How does a small antibody domain grip a mostly helical surface that mixes leucines and phenylalanines with arginines, aspartates and exposed backbone? It must cover the oily groups without stranding the polar ones. The target here is a bacterial PIN domain-containing protein, and the binder is a nanobody, numbered sequentially along its chain. All structures, and the direction of every change in binding, come from computation and have not been checked by measurement.

Target: MTKWVIDCSFAAALFLPDKASSRVNRFFSEHSDSRTLHVPMLWWYEMTNVLCVAERKKMLKEVDVQRITGLLSRFPLETDEAWGFPYIRRLYEVARTYGLSSYDAAYLELAIRIDAQLATLDKELIAAASACGVATHR

Starting nanobody: EVQLVESGGGLVQAGGSLRLSCVASGITVEDSVLAWYRQPPGNERDWVATIGIVYTKYADSVKGRFTVSRDNAKNTLYLQMNSLEPEDTATYYCWDAASNIWGQGTLVTVSS

Predicted structure:
């Protein structure tokens, strides 16, 4: 059974109008036997920011944000619980080795640690995943 | 718990129109990301259209001919298919993204 780490922008393409919405919809429909989607703790902060920015830009009304968060709660998300100084060391090593920000490194570090594939639209993260043998769906 | 039931399929002549329905239970169509897919005979399932909370999007092959909509009071998703071509012949499925549940499908046959 394939494990997936899903980045925030990939998940957001389900909810916001985006060039990648059809591709992201296909990901969710094609991986029907892989229900568990893994996210680092950072993902929740990033998703909150995506919704706030979309509301400020008038892409979403307040009621739409409520509907989207309700919908998100129905997806099978598993939140990773890594924290503390050993986590800083792992993040630092991944970020430094693959030339990533610490925020992008959080996704790749998780994928490596749990032996997962990575669902992302971010070109730099795709390149880093390729360099360390982590399969992607973009 | 989540169930999707498609209906409205049948035989139609090229150039004709057909409206498919997908009645949902266990979810609220207004607050869902729902999609239509189709599977032509002997081929893989292809994406047709998606209706999200704040957007609607169509495959290039159906854009301008097909319209997805929903009736929140009936908790039903629709696919209005106009200017049908023989290449539109397929089993049509509705799909709920959050639950990853599919309907049983409804067959559309377009005769030349």
């Amino acid at each position: 059974m394939t494990k997936w780490v899903i980045d925030c922008s990939f998940a957001a393409a389900l909810f916001l109008p985006d060039k990648a919405s059809s591709r992201v919809n296909r990901f969710f429909s094609e991986h029907s036997d892989s229900r568990t989607l893994h996210v680092p703790m950072l993902w929740w902060y990033e998703m909150t920011n995506v919704l706030c920015v979309a509301e400020r830009k008038k892409m979403l009304k307040e009621v739409d944000v409520q509907r989207i968060t309700g919908l998100l709660s129905r997806f099978p998300l598993e939140t990773d619980e890594a924290w503390g100084f050993p986590y800083i060391r792992r993040l630092y090593e991944v970020a430094r080795t693959y030339g990533l920000s610490s925020y992008d490194a959080a996704y790749l570090e998780l994928a490596i640690r749990i032996d997962a594939q990575l669902a992302t639209l971010d070109k730099e993260l795709i390149a880093a995943a390729s360099a360390c043998g982590v399969a992607t769906h973009r | 718990e989540v169930q999707l039931v498609e209906s409205g399929g049948g035989l139609v002549q090229a150039g004709g129109s057909l409206r498919l329905s997908c009645v949902a239970s266990g979810i609220t169509v207004e607050d869902s990301v729902l999609a239509w897919y189709r599977q032509p005979p002997g081929n893989e399932r292809d994406w047709v259209a998606t209706i999200g909370i704040v957007y609607t999007k169509y495959a290039d092959s159906v854009k301008g001919r097909f319209t997805v909509s929903r009736d929140n009071a009936k908790n039903t998703l629709y696919l209005q298919m106009n200017s049908l071509e023989p290449e539109d012949t397929a089993t049509y499925y509705c799909w709920d993204a959050a639950s990853n549940i599919w309907g049983q499908g409804t067959l559309v046959t377009v005769s030349s």

At the start, the binder's CDR1 loop meets target R67 and R74, CDR2 covers target L14 to D18 and L60 to L71, and CDR3 reaches target F28 and F75. Framework residues rest on target S22 and S29. Each step edits the running best, initially this design.

Problem. Step 1 makes T50→S/I53→V/Y55→V in CDR2 and W95→Q in CDR3. What happens to predicted binding?

Solution. The predicted effect is strongly negative, with no reliable model of the complex. Binder I53 had lain against target R67, I68 and L71, Y55 against target L14 to P17, and W95 against target N25, F28 and S29. Shrinking all three probably strips away too much nonpolar surface.

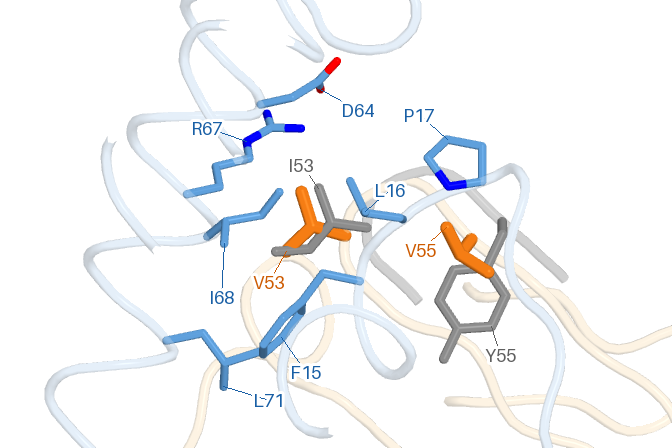
Y55→V and I53→V near target F15, P17 and I68, with old side chains gray, new ones orange and target residues blue. Dashes in these pictures mark polar contacts in a single prediction; the text counts only contacts that most of the models share.

Problem. How does S32→L/V54→I/K57→H/A98→Y fare in step 2?

Solution. The predicted effect is negative and large, and the binder finds no dependable placement. Its V54 had touched target L60 and D64, K57 had hydrogen-bonded to the backbone of target D18, and A98 had sat against target R74 and F75. Larger side chains may crowd these spots.

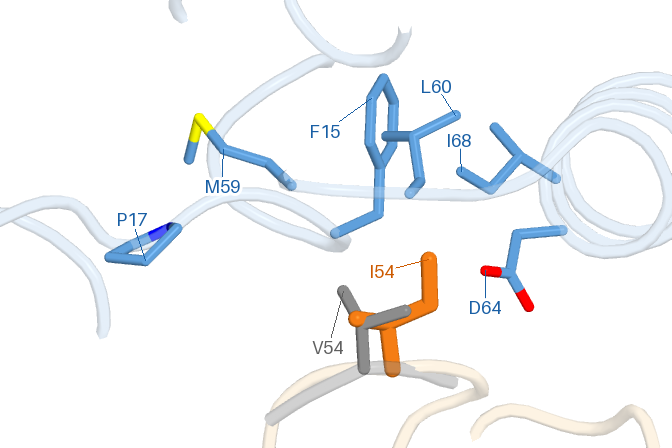
V54→I beside target L60, D64 and I68.

Problem. Step 3 tries D31→P/K57→P/A97→T/A98→M, touching all three loops. What follows?

Solution. A strongly negative effect is predicted, and the complex is too uncertain to read. Binder D31 had formed a salt bridge with target R67 and a backbone hydrogen bond to target R74. Proline removes that charge, and two prolines could also distort the loops.

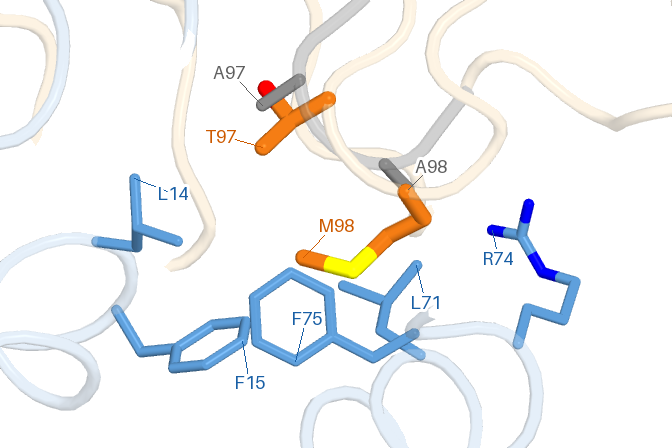
A98→M and A97→T near target L71, R74 and F75.

Problem. What does T50→G/Y55→F/A97→K/A98→F do in step 4?

Solution. Its predicted effect is sharply negative, with no trustworthy binding geometry. Phenylalanine keeps the ring at binder position 55, but CDR3 exchanges two alanines near target F75 for bulky residues, one charged. Crowding there is plausible, though no edit is tested alone.

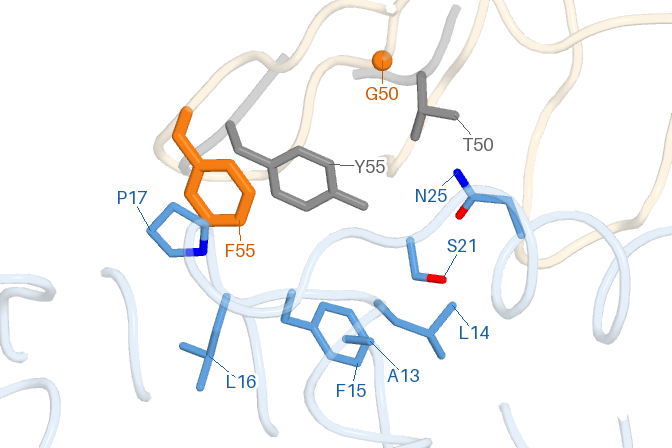
Y55→F and T50→G near target L14, P17 and N25.

Problem. Step 5 combines D31→K/V33→W in CDR1 with T50→N/W95→Q. Which way does the prediction move?

Solution. The effect is heavily negative, and the binder's position is unresolved. Lysine puts a positive charge where aspartate had paired with target R67. Binder V33 had only grazed target L14, F15, N25 and L71, and tryptophan may overfill that space.

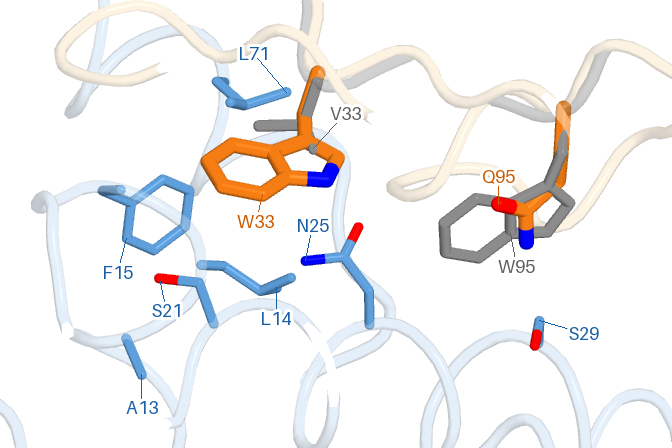
V33→W and W95→Q, laid onto the earlier design's pose, near target L14, N25 and L71.

Problem. In step 6 the edits are S32→D/Y55→F/K57→E/D96→E. What is the result?

Solution. The predicted effect is positive, and this becomes the running best. Binder positions 32 and 96, formerly just brushing target R74, both form salt bridges with it, and binder S99 adds a hydrogen bond. F55 still covers target L14 to P17. The backbone hydrogen bonds from binder positions 31, 55 and 57 disappear, so acids around the arginine may more than repay them, although the four edits share the credit.

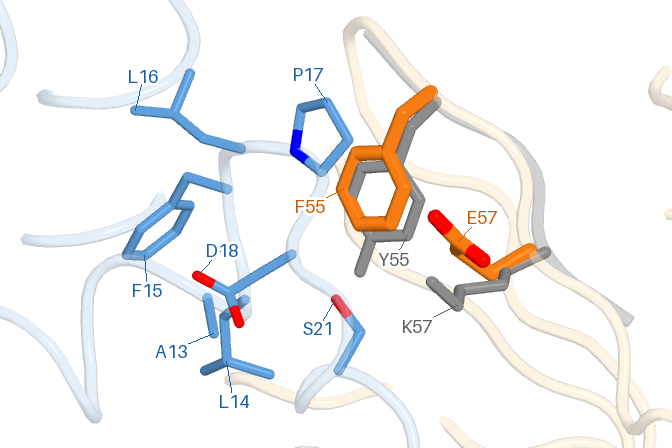
Y55→F and K57→E beside target L14, P17 and D18.

Problem. Step 7 makes V54→R in CDR2 and W95→Y in CDR3. How do they compare with the running best?

Solution. The predicted effect is strongly negative. Binder R54 keeps valine's contacts, pairs with target D64 and hydrogen-bonds to the backbone of target M59, but approaches the like charge of target K61. Binder Y95 trades packing against target F28 for a bond to its backbone. Repulsion or lost nonpolar contact may outweigh the new bonds.

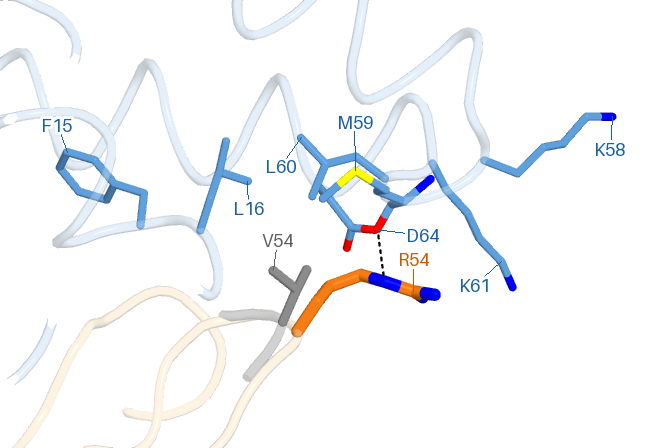
V54→R among target M59, K61 and D64.

Problem. What comes of D32→S/V33→G, both in CDR1, in step 8?

Solution. The predicted effect is negative. Serine gives up the salt bridge to target R74, binder S99 loses its bond to that arginine, and glycine hardly reaches target L71, which valine had pressed against. Either the charge or the packing could matter.

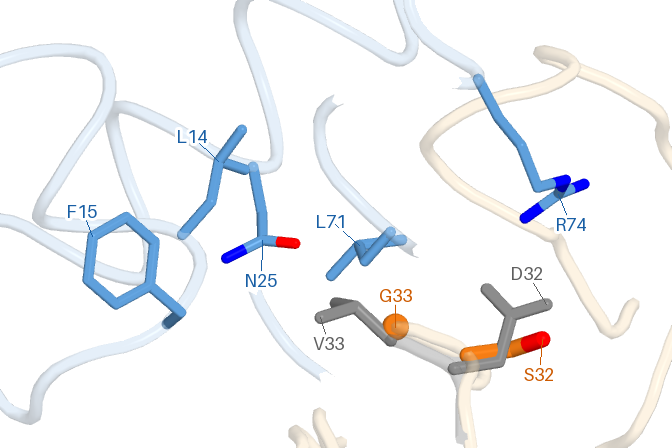
V33→G and D32→S near target L71 and R74.

Problem. Step 9 introduces E30→Q/E96→K/A97→Y/S99→R. What is the effect?

Solution. It is predicted to be strongly negative, leaving no credible complex. Binder E30 had paired with target R67, while E96 and S99 had held target R74. Neutralizing one acid and adding two positive charges probably turns attraction into repulsion.

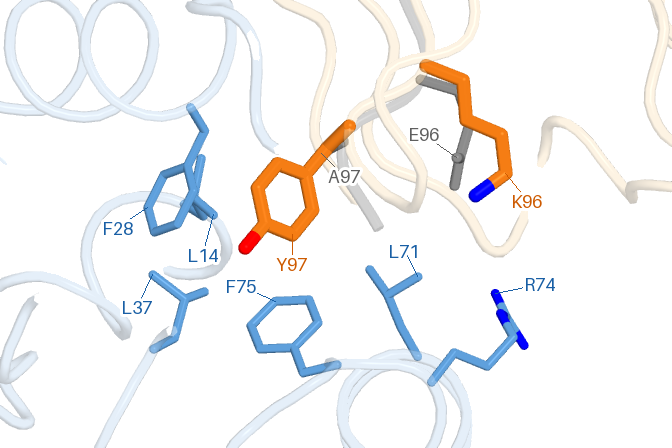
A97→Y and E96→K near target L71, R74 and F75.

Problem. How does the binder respond to D32→P/W95→L in step 10?

Solution. The predicted effect is large and negative, and no placement is reliable. Proline cannot keep the salt bridge to target R74. Leucine is nonpolar but lacks the broad ring that tryptophan laid against target F28 and S29, so shape may count there.

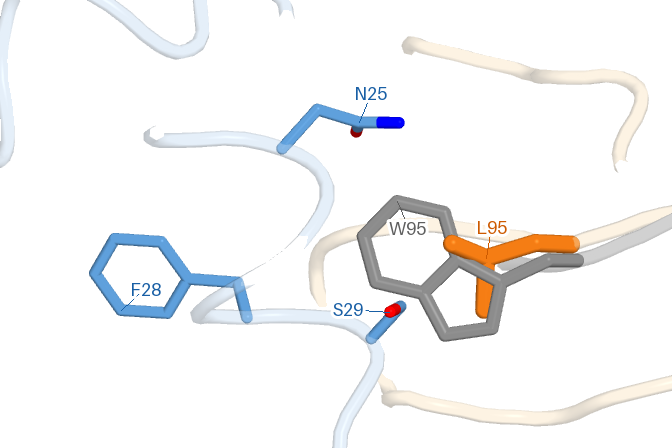
W95→L beside target N25, F28 and S29.

Problem. Step 11 pairs G52→A with a return to three starting residues, D32→S/F55→Y/E96→D. Where does that leave the design?

Solution. The predicted effect is negative. Binder Y55 hydrogen-bonds to the backbone of target A13 and L14, and A52 lightly touches target L14. However, binder S32 offers target R74 only a hydrogen bond, and the shorter D96 makes no steady contact. Losing both salt bridges is a plausible cause.

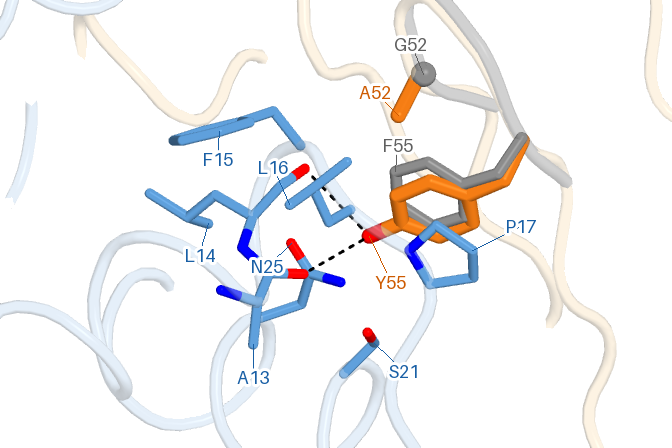
F55→Y and G52→A near target A13, L14 and P17.

Problem. Step 12 makes T50→S/G52→A within CDR2. What does moving a methyl group do?

Solution. The predicted effect is positive, and both edits join the running best. Binder S50 keeps threonine's hydrogen bond to target N25, and A52 grazes target L14. Binder Y37 gains a bond to target N25 and contact with target S29, while F55 reaches target S21. The surfaces seem to settle closer, though neither edit is isolated.

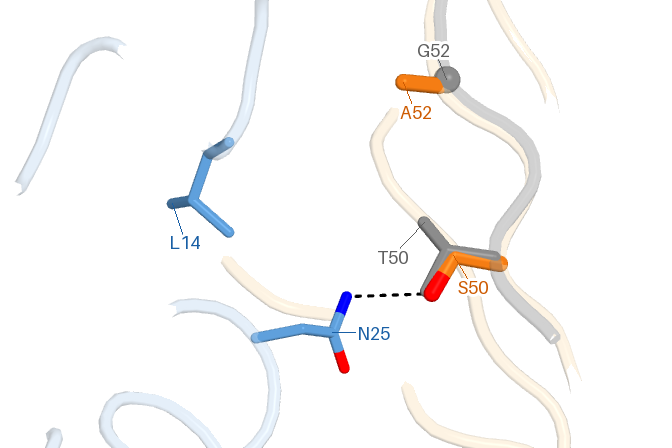
T50→S and G52→A beside target L14 and N25.

Problem. In step 13, CDR3 receives S99→I/N100→F. How does this turn out?

Solution. The predicted effect is positive, so the pair is carried forward. Binder N100 had hydrogen-bonded to the backbone of target S32, whereas F100 nestles among target F28, H31, L37, F75 and P76. Binder I99 lies against target R74 instead of hydrogen-bonding to it, and W102 gains a bond to the backbone of target S29. Both salt bridges to target R74 vanish, suggesting that filling this largely nonpolar pocket is worth more than keeping them.

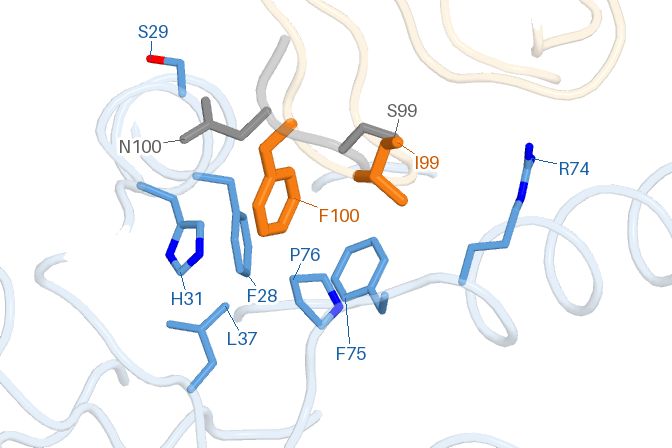
N100→F and S99→I among target F28, L37, R74 and F75.

Problem. What happens in step 14, with G26→E/E30→N/D32→M in CDR1 plus W95→Q?

Solution. A large negative effect is predicted, with no well-defined complex. The binder gives up E30, which paired with target R67, and the W95 ring over target N25, F28 and S29. Positions 26 and 32 had made little contact, so the first two losses are likelier suspects.

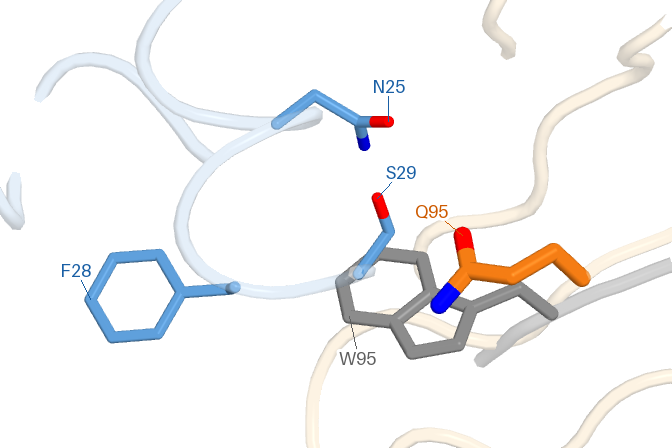
W95→Q near target N25, F28 and S29.

Problem. Step 15 tests D31→Y/D32→S/I53→F/F100→I. What is the outcome?

Solution. The predicted effect is strongly negative, and the docking is uncertain. Tyrosine removes a salt bridge to target R67. Phenylalanine may be too wide where binder I53 met target D64, R67 and I68, and isoleucine may underfill the pocket by target F28.

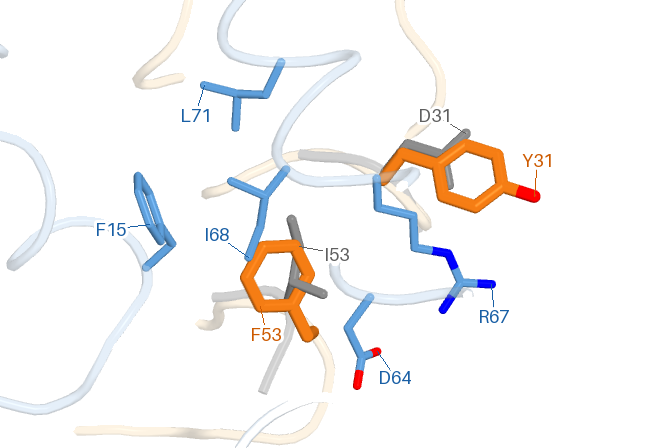
I53→F and D31→Y, laid onto the earlier design's pose, near target D64, R67 and I68.

Problem. What does E57→L/F100→N bring in step 16?

Solution. The predicted effect is negative. Binder L57 gains contact with target S21, but N100 leaves the pocket for target S32, and binder W102 loses its backbone bond to target S29. The salt bridge from binder D32 to target R74 returns without rescuing the design, which supports the inference that the ring matters more.

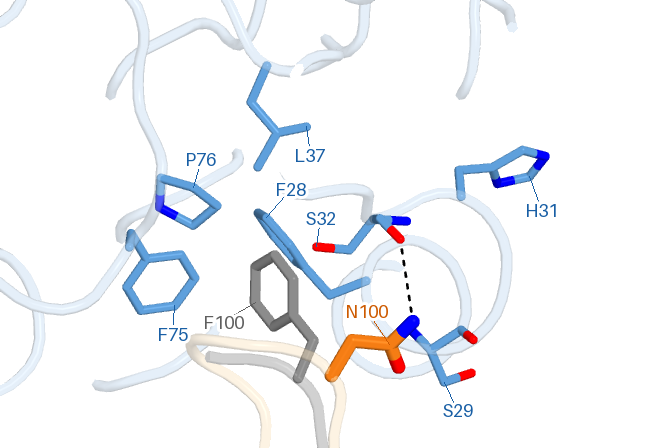
F100→N near target F28, S32, L37 and F75.

Problem. Step 17 applies D32→I/V33→F/F55→N/E57→T across CDR1 and CDR2. How does it fare?

Solution. The predicted effect is steeply negative, and no convincing complex emerges. Asparagine probably cannot replace the ring covering target L14 to P17 and S21. Phenylalanine at binder position 33, beside target L71, may be too bulky.

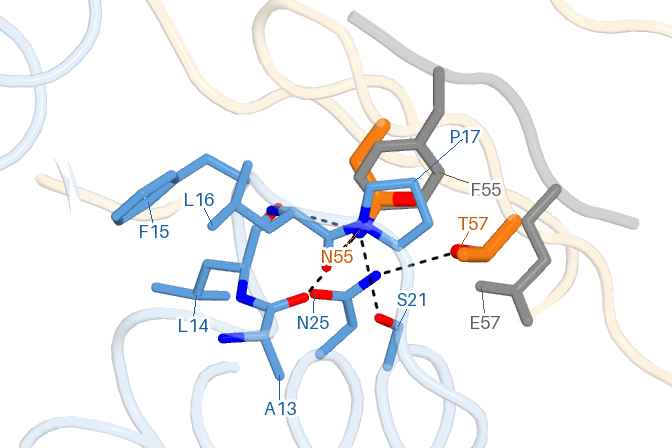
F55→N and E57→T near target L14, P17 and S21.

Problem. Step 18 makes E57→K in CDR2 and A97→V in CDR3. What is the result?

Solution. The predicted effect is strongly negative. Both positions had made only glancing contact. Now binder K57 hydrogen-bonds to target S21 and the backbone of target A13 and L16, and V97 presses on target L14, F28, L71 and F75. Binder Y37 loses bonds to target N25 and R26, hinting at a shifted fit, but the contacts do not explain so large a drop.

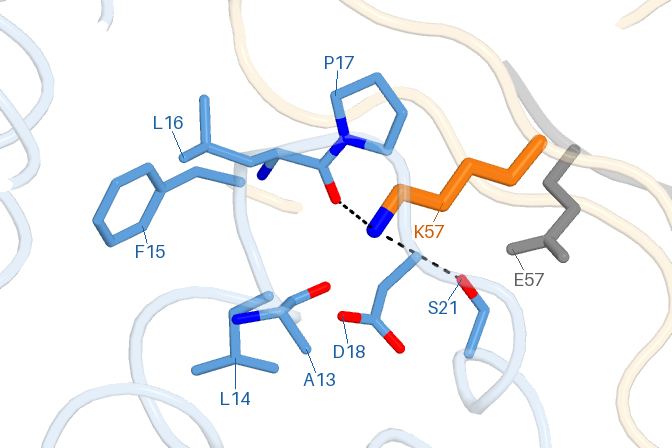
E57→K beside target A13, L16 and S21.

The best design overall comes from step 13. It carries S32→D/T50→S/G52→A/Y55→F/K57→E/D96→E/S99→I/N100→F, has a confidently modelled interface, and is predicted to bind far better than the start.

Final nanobody: EVQLVESGGGLVQAGGSLRLSCVASGITVEDDVLAWYRQPPGNERDWVASIAIVFTEYADSVKGRFTVSRDNAKNTLYLQMNSLEPEDTATYYCWEAAIFIWGQGTLVTVSS

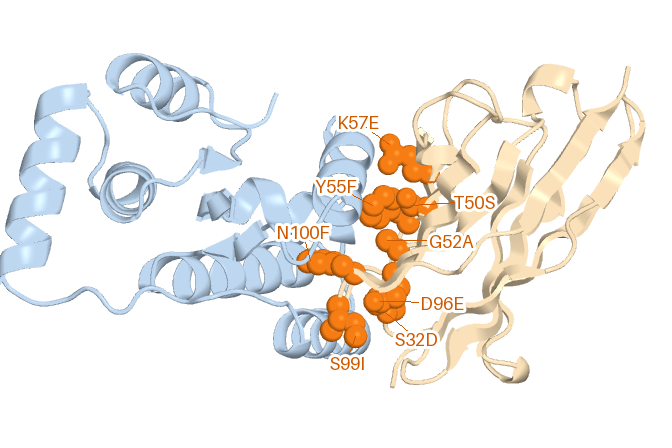
The whole final complex, with the target pale blue, the binder pale orange and side chains that differ from the start as orange spheres.

The predictions favor three aromatic anchors on the binder: F55 over target L14 to P17, W95 against target N25, F28 and S29, and F100 in the pocket lined by target F28, L37 and F75. Between them they favor modest aliphatic residues, with binder V33 on target L71, I53 on target I68 and V54 on target L60. Binder acids E30 and D31 suit target R67, while target R74 accepts either acids or the packing of binder I99. Binder Y37, S50 and W102 supply hydrogen bonds along the target helix from N25 to S29.

The predictions disfavor replacing the anchors with smaller residues, enlarging binder positions 33, 97 or 98, adding loop prolines, and placing positive charges near the target's arginines. These warnings all rest on combined edits, so they describe patterns rather than the effects of single residues.